The target is a MoaD/ThiS family protein from a Chloroflexota bacterium.

Target sequence: MKTIRLFATIREIAGTKTLTVPFQDGETVRDLIRSIAGIHPEIGAKLLGDDGQLSNLIHVYVSGRNVEWLNGLDTVIRESDEVLLVPPTAGG

Starting binder sequence: MSPIERALRIILRVLEEMIRKGETKIFKDELIMTYLGFIDLAEKRGYPDIARKIAKALMKVLKQ

Co-folded model of the target and the binder:
């Protein structure tokens, strides 16, 4: 199980500050999003665009770094990583 | 050194000082979101080493 921290308006959508989802060490952001969608479909739907790529509606941070600067959907997540979902800042 | 690189290094030192003094708990969520923005700025401006250092320091706040 992996606990994901939610920030700002994402907390309002989820009704909580965290989500705990099925996850195994060494899986990817893609796998994590699939697990999120299984528990909370509304958040899962906001994480991917219509083309199956990461959307700009919710940013995924792995240990403080936006995955757009890592391997995107193929970014590997370790059990020790902190995962944050954060809405984008103004137009960013 | 560019002004943006200097500013990012100061921003890192401020976070490290706040952590050392135990001053990160008031407005913790706002602090986290602010420093994520600085990490993103460091990445955008071509300073990934500074981004990694800020991220490492921010991990200590997240694990409190």
């Amino acid at each position: 199980m992996k606990t994901i921290r939610l920030f700002a308006t994402i907390r309002e959508i989820a009704g909580t500050k965290t989500l705990t989802v099925p996850f195994q060490d060494g899986e990817t952001v893609r796998d994590l999003i699939r697990s999120i969608a299984g528990i909370h479909p509304e958040i899962g739907a906001k994480l991917l665009g219509d083309d199956g790529q990461l959307s700009n509606l919710i940013h995924v941070y792995v240990s403080g770094r936006n995955v757009e600067w890592l391997n995107g959907l193929d970014t590997v997540i370790r059990e020790s990583d902190e995962v944050l979902l954060v809405p984008p800042t103004a137009g960013g | 050194m560019s002004p943006i690189e200097r500013a990012l290094r100061i921003i890192l030192r401020v976070l490290e000082e706040m952590i050392r003094k135990g001053e990160t708990k008031i407005f913790k969520d706002e602090l986290i979101m602010t420093y994520l923005g600085f990490i993103d700025l460091a990445e955008k401006r071509g300073y990934p080493d500074i981004a990694r250092k800020i991220a490492k320091a921010l991990m200590k706040v997240l694990k409190q």

All structures and binding effects described here are computed predictions, not experimental measurements.

## Step 1

With p.Glu43Val + p.Ala55Pro, the binder ranks lower than the starting design, which remains the template for further substitutions. Val43, in the binder's second helix, still touches target Trp69 but cannot keep the salt bridge that Glu43 makes with target Arg65. In the third helix, position 55 moves its contact from target Gly64 to Arg65. Both the lost charge pair and proline's tendency to distort a helix could contribute.

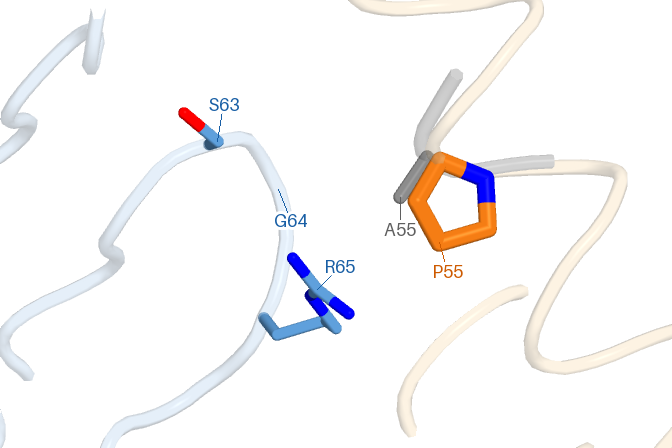
Close-up of p.Ala55Pro near target Ser63, Gly64 and Arg65, with the old side chain in gray, the new one in orange and target residues in blue. The close-ups each come from a single predicted structure, whose polar contacts are dashed; a bond that most other predictions lack is treated as absent in the text.

## Step 2

Predicted affinity decreases with p.Asp29Glu + p.Lys44Gly. Both positions lie in the second helix. Glu29 preserves the aspartate's contact with target Phe7 and its salt bridge to target Arg11, whereas Gly44 hardly reaches target Trp69, against which the lysine rests. Leaving that ring less covered may be the cost, although the longer acid at position 29 cannot be excluded.

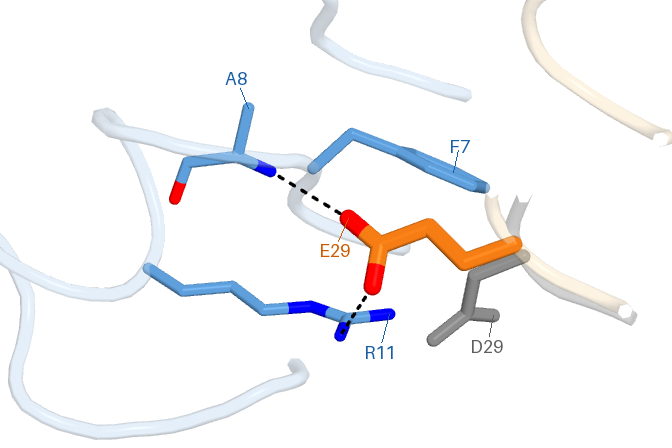
p.Asp29Glu beside target Phe7, Ala8 and Arg11.

## Step 3

The pair p.Asp40Glu + p.Leu62Phe is disfavored by the calculation. In the second helix, Glu40 gives up the aspartate's hydrogen bond to target Tyr61 for one to Trp69 and approaches the like-charged target Glu68. In the third, Phe62 touches target Arg5, Glu82 and Leu84 as leucine does, but without the backbone hydrogen bond to Arg5. Either larger side chain may fit its site less well.

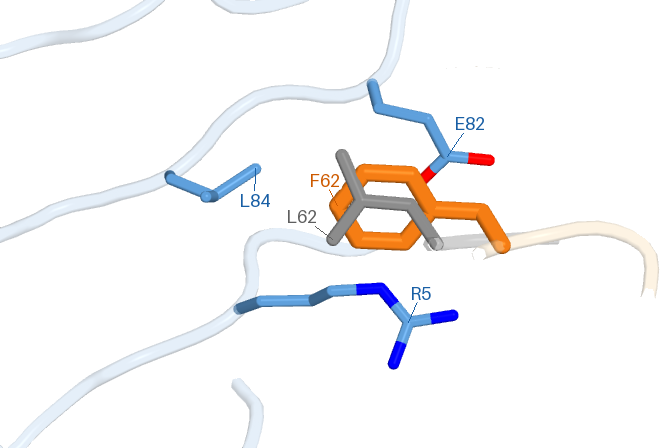
p.Leu62Phe with target Arg5, Glu82 and Leu84.

## Step 4

The variant p.Asp40Phe + p.Met59Arg ranks far lower than the template. No reliable binding arrangement is predicted, so its contacts cannot be interpreted. Chemically, phenylalanine cannot reproduce the hydrogen bond from Asp40 to target Tyr61, and arginine introduces a charge where the third helix's Met59 lies against target Ser63 and Glu82.

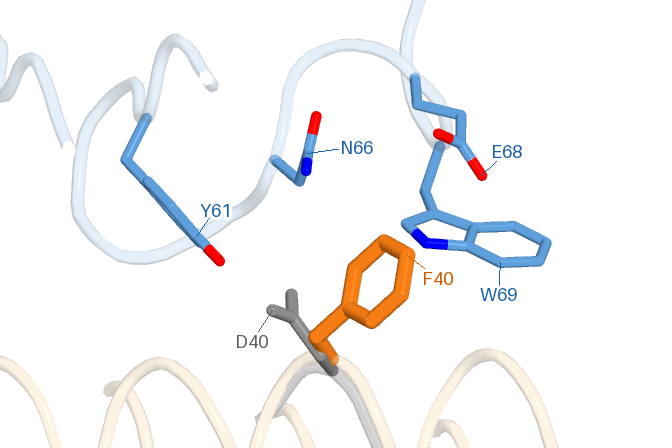
p.Asp40Phe near target Tyr61, Asn66, Glu68 and Trp69.

## Step 5

Combining p.Leu36Met + p.Asp40Lys is expected to hurt binding greatly. The binder's placement on the target is again uncertain. In the template, Leu36 of the second helix sits against target Tyr61, Gly64 and Leu84, while Asp40, one turn away, hydrogen bonds to Tyr61. Altering both neighbors of this tyrosine, one by charge reversal, plausibly removes an anchor.

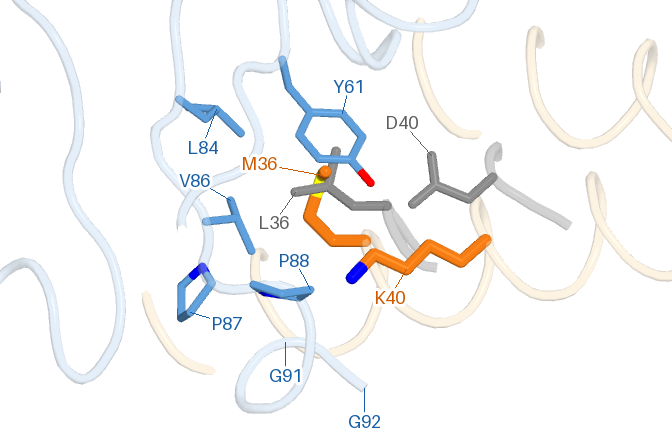
p.Leu36Met + p.Asp40Lys with target residues including Tyr61, Leu84 and Val86.

## Step 6

For p.Lys44Ala + p.Leu62Lys, predicted affinity decreases sharply. Ala44 retains contact with target Trp69. Lys62 forms a salt bridge with target Glu82, but it loses the contact with Leu84 and the backbone hydrogen bond to Arg5, whose positive charge is now close to its own. Binder Asp29 gains a salt bridge to target Arg5, and binder Met33 reaches target Val86. These gains apparently fail to offset the loss of nonpolar bulk at one or both substituted positions.

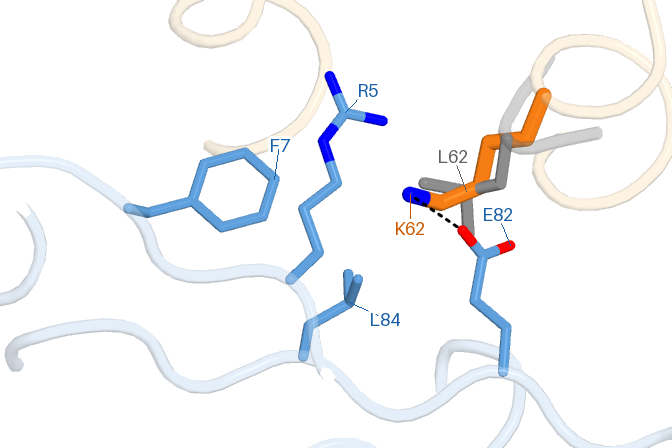
p.Leu62Lys among target Arg5, Phe7, Glu82 and Leu84.

## Step 7

The variant p.Glu43Tyr + p.Leu62Ile ranks higher and becomes the new template. Tyr43 replaces the salt bridge to target Arg65 with packing against both Arg65 and Trp69, partners well suited to an aromatic ring. Ile62 keeps the backbone hydrogen bond to target Arg5 and the contacts with Glu82 and Leu84, though it no longer packs against Arg5.

Elsewhere, binder Met33 reaches target Val86, and binder Asp40 adds a hydrogen bond to target Trp69 while nearing the like-charged Glu68. Binder Leu36 loses touch with target Leu84. The gain may reflect this broader adjustment and cannot be assigned to either substitution alone.

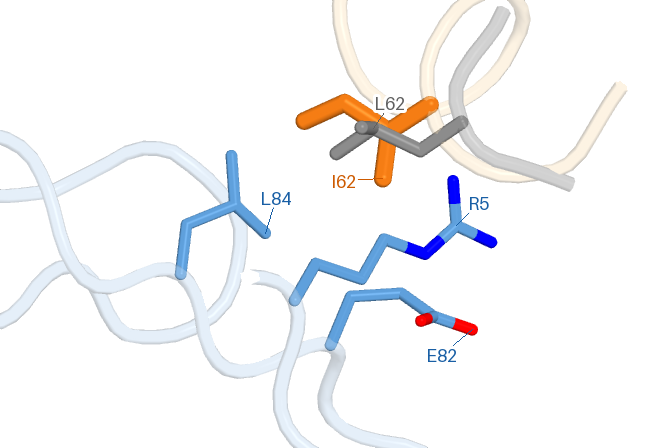
p.Leu62Ile beside target Arg5, Glu82 and Leu84.

## Step 8

Adding p.Ile39Val + p.Arg52Lys is computed to be favorable, and both substitutions are carried into the template. In the second helix, the smaller Val39 contacts target Arg65 where isoleucine contacts Gly64. In the third, Lys52 lies near the like-charged Arg65, which Arg52 only grazes in the preceding template; that proximity does not explain a gain. However, binder Tyr43 now hydrogen bonds to target Arg65, and binder Ala55 also touches it. The smaller side chains may together let this arginine settle between the helices.

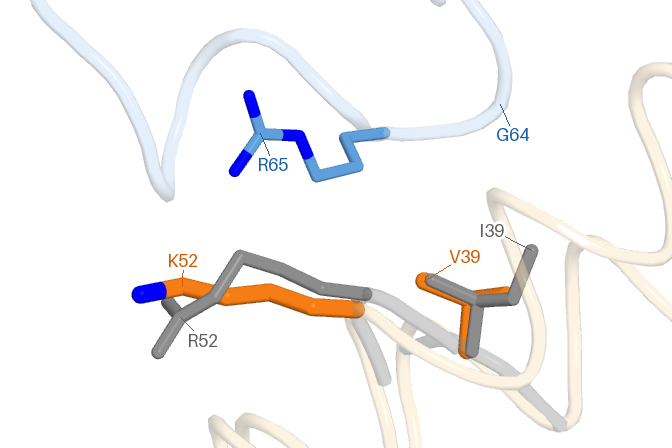
p.Ile39Val + p.Arg52Lys next to target Gly64 and Arg65.

## Step 9

The calculation strongly disfavors p.Leu36Gln + p.Lys44Ala. Gln36 still meets target Tyr61 and Gly64, and Ala44 still meets target Trp69. Binder Tyr43 loses its hydrogen bond to target Arg65, which also parts from binder Lys52. A polar amide may be a poor replacement for leucine against the tyrosine, but p.Lys44Ala also accompanies the large drop in step 6 and could share responsibility.

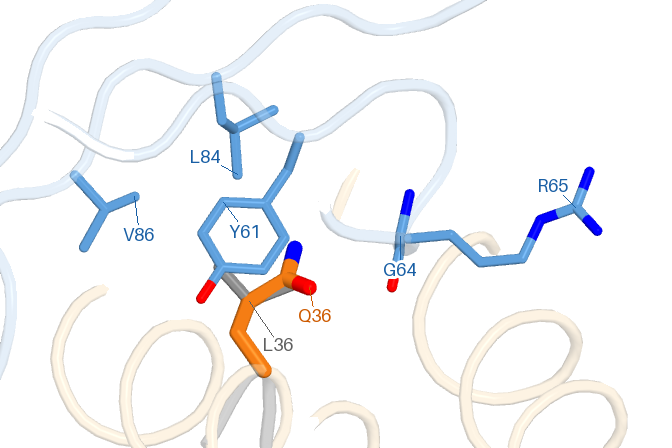
p.Leu36Gln with target Tyr61, Gly64, Arg65, Leu84 and Val86.

## Step 10

With p.Leu36Met + p.Lys52Trp, the design ranks far lower. Met36 keeps target Tyr61 and extends toward Leu84 and Val86, but leaves Gly64. Trp52 rests against target Arg65, removing the like-charge pairing, while binder Tyr43 loses its hydrogen bond to that arginine. The new nonpolar contacts look attractive in isolation, yet they may come at the expense of the fit around target Gly64 and Arg65.

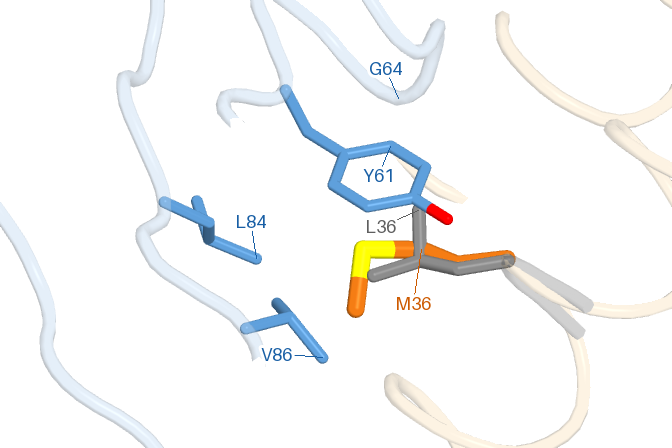
p.Leu36Met near target Tyr61, Gly64, Leu84 and Val86.

## Step 11

A large decrease in predicted affinity follows p.Tyr43Trp + p.Met59Lys. Trp43 retains target Trp69 but neither touches nor hydrogen bonds to Arg65. Lys59 scarcely reaches target Ser63 and Glu82, and makes no salt bridge with the latter. Binder Val39 also releases target Arg65, and binder Asp40 loses its bond to target Trp69 as it moves away from Glu68. The interface appears to loosen along both helices.

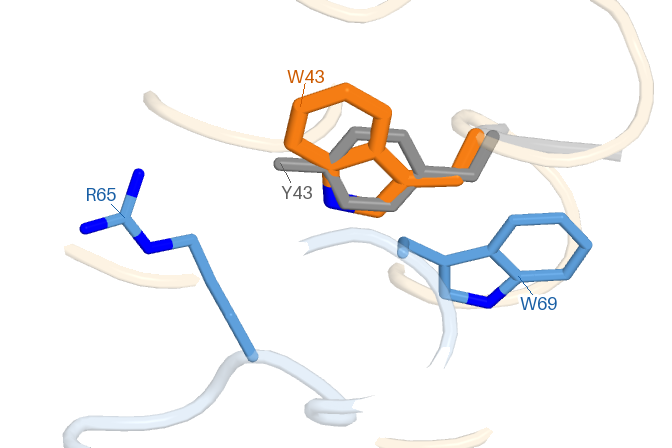
p.Tyr43Trp beside target Arg65 and Trp69.

## Step 12

The substitutions p.Ile32Val + p.Lys52Met are computed to be unfavorable. Val32, in the second helix, still contacts target Phe7, though with less nonpolar surface to offer. Met52 makes only marginal contact with target Arg65, and the hydrogen bond from binder Tyr43 to Arg65 disappears, while binder Ile62 gains packing against target Arg5. As in step 10, removing the positive charge at position 52 brings no net benefit in this combination.

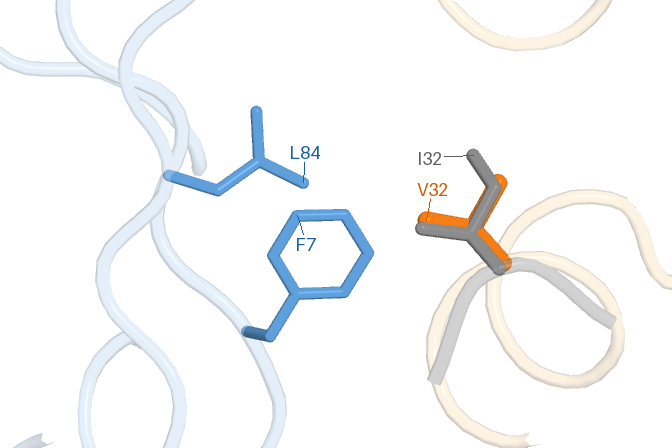
p.Ile32Val with target Phe7 and Leu84.

## Step 13

Introducing p.Asp29Lys + p.Tyr43Met is expected to hurt binding severely. Lys29 still touches target Phe7, but faces target Arg11 with a like charge in place of a salt bridge. Met43 keeps only target Trp69. The binder shifts on the target, separating binder Val39 from target Arg65 and binder Asp40 from target Trp69 and Glu68. Losing polar anchors at both ends of the second helix's binding face is a plausible cause.

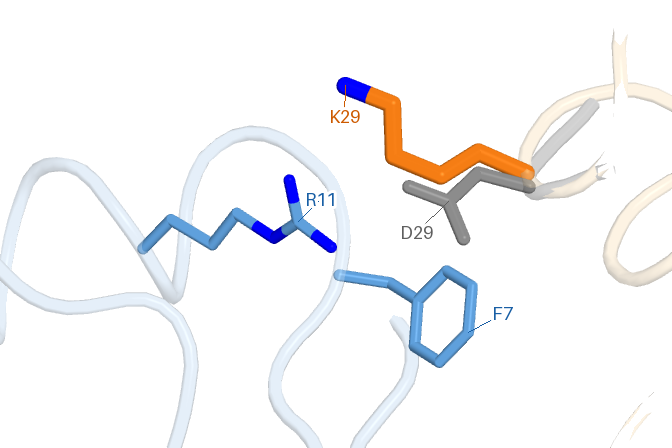
p.Asp29Lys near target Phe7 and Arg11.

## Step 14

The calculation places p.Leu36Ile + p.Tyr43Trp far lower in rank than the template. Ile36 retains target Tyr61 and Gly64, and Trp43 touches target Arg65 and Trp69 but lacks the tyrosine's hydrogen bond. Binder Ile62 gains packing against target Arg5. As in step 11, binder Val39 leaves target Arg65 and binder Asp40 leaves target Trp69 and Glu68. The recurrence suggests that tryptophan seats this region poorly, although a contribution from Ile36 remains possible.

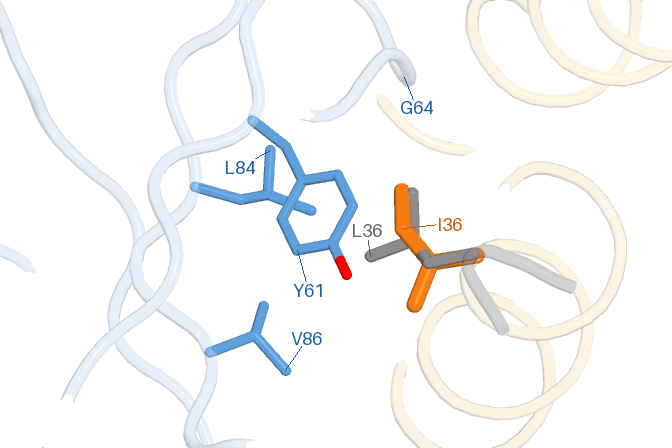
p.Leu36Ile among target Tyr61, Gly64, Leu84 and Val86.

## Step 15

The pair p.Asp29Tyr + p.Val39Lys is computed to be highly unfavorable. The prediction does not settle on a dependable complex, leaving only the template's contacts as a guide. Tyrosine cannot maintain the salt bridge from Asp29 to target Arg11, and lysine would put a long, positive side chain where Val39 rests against target Arg65.

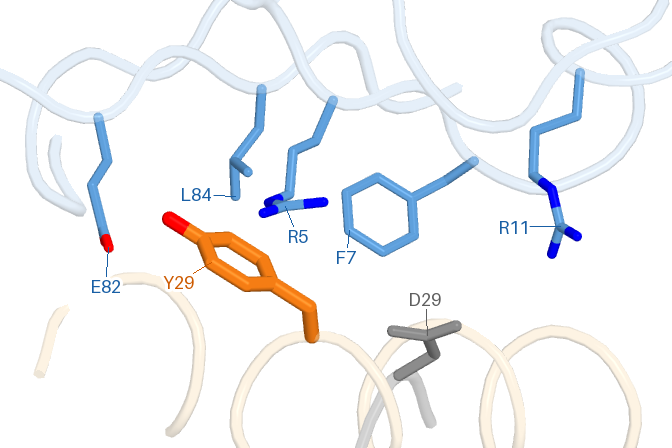
p.Asp29Tyr with target Arg5, Phe7, Arg11, Glu82 and Leu84.

## Step 16

Predicted affinity decreases when p.Tyr43Glu + p.Ile62Leu restores the starting residues at these positions. Glu43 recovers its salt bridge to target Arg65 and still touches Trp69. Leu62 contacts target Arg5, Glu82 and Leu84, but without the backbone hydrogen bond. Binder Asp40 loses its bond to target Trp69. Binder Lys52 now touches target Arg65, and like-charge approaches ease between binder Asp40 and target Glu68 and between binder Lys28 and target Arg5. The result supports the pairing from step 7 without separating its members.

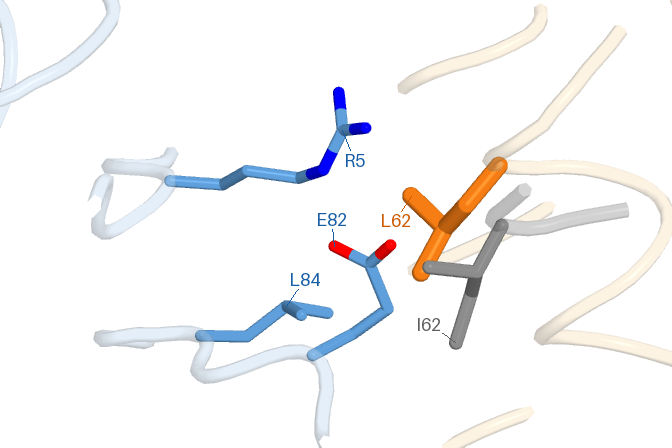
p.Ile62Leu beside target Arg5, Glu82 and Leu84.

## Step 17

The variant p.Lys44Asp + p.Lys63His is disfavored by the calculation. Asp44 remains against target Trp69, and His63, at the end of the third helix, adds a hydrogen bond to the existing contact with target Glu82. Binder Ile62 trades its backbone hydrogen bond to target Arg5 for packing, binder Lys28 moves away from Arg5, and binder Ala55 leaves target Arg65. These mixed changes offer no clear explanation.

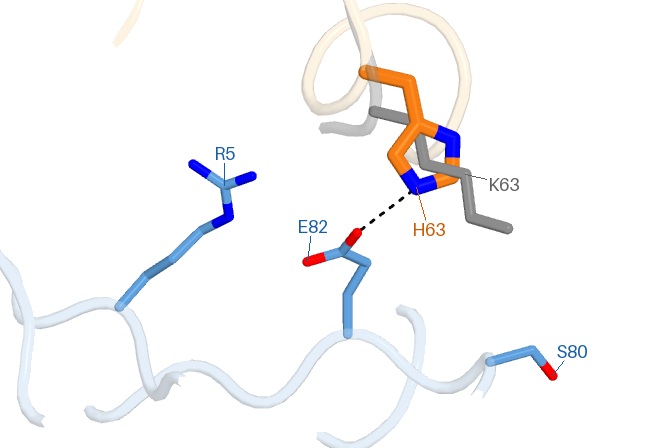
p.Lys63His near target Arg5, Ser80 and Glu82.

## Step 18

With p.Leu36Ile + p.Asp40Glu, predicted affinity decreases steeply. Ile36 keeps target Tyr61 but loses Gly64. Glu40 hydrogen bonds to target Tyr61 and Thr89, clears Glu68, and touches Trp69 without bonding to it. Binder Val39 turns from target Arg65 to Trp69, and binder Tyr43 loses both its packing and its hydrogen bond with Arg65. The longer acid, the differently branched Ile36 or both may draw the helix away from this arginine.

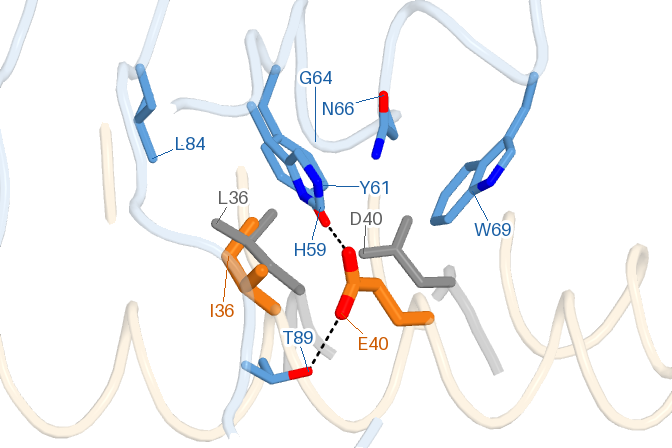
p.Leu36Ile + p.Asp40Glu with target residues including Tyr61, Gly64, Trp69 and Thr89.

## Step 19

The combination p.Val39Leu + p.Asp40Glu ranks far lower. Leu39 contacts target Gly64 instead of Arg65. Glu40 hydrogen bonds to target His59, Tyr61 and Asn66, but no longer to Trp69. Binder Leu36 loses target Gly64, and binder Ala55 loses target Arg65. As in steps 3 and 18, glutamate finds new partners without a net gain, suggesting that the shorter aspartate better preserves the surrounding fit.

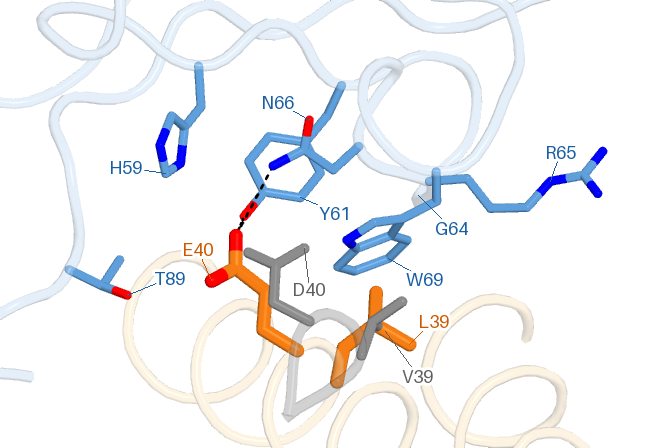
p.Val39Leu + p.Asp40Glu with target residues including His59, Tyr61, Gly64, Arg65 and Asn66.

## Final design and what the predictions favor

The highest-ranking design is the template from step 8, carrying p.Ile39Val + p.Glu43Tyr + p.Arg52Lys + p.Leu62Ile. It ranks higher than the starting binder, and its interface is predicted with confidence.

Final binder sequence: MSPIERALRIILRVLEEMIRKGETKIFKDELIMTYLGFVDLAYKRGYPDIAKKIAKALMKVIKQ

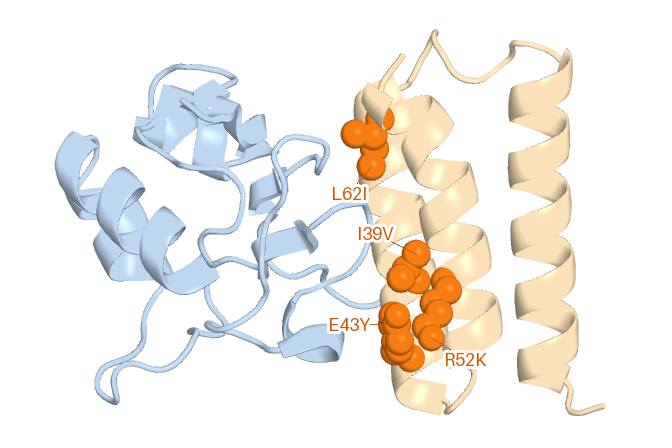
The final complex, with the target in pale blue, the binder in pale orange and side chains that differ from the start as orange spheres.

Because every step changes a pair of residues, preferences at single positions are inferences. At the center of the interface, the predictions favor binder Leu36 against target Tyr61 and Gly64, and the short acid Asp40 hydrogen bonded to target Tyr61 and Trp69. Every variant altering either residue ranks lower, even with conservative replacements.

Around target Arg65 and Trp69, the favored binder combines a compact Val39, Tyr43 with both a ring and a hydroxyl, and lysines at positions 44 and 52, alongside the small Ala55. Near target Phe7 and Arg11, it retains nonpolar Ile32 and Met33 and the negative charge of Asp29. Along the third helix, it presents Met59 to target Ser63 and Glu82, Lys63 to Glu82, and aliphatic Ile62 to Glu82 and Leu84, with the backbone at position 62 bonded to target Arg5.

The predictions argue against positive charges at binder positions 29, 39, 40, 59 and 62, larger side chains at 39 and 40, tryptophan at 43 and a shortened side chain at 44. They favor preserving the fit around target Tyr61, Gly64, Arg65 and Trp69 over adding an isolated salt bridge or hydrogen bond, even when that fit leaves some like charges close together.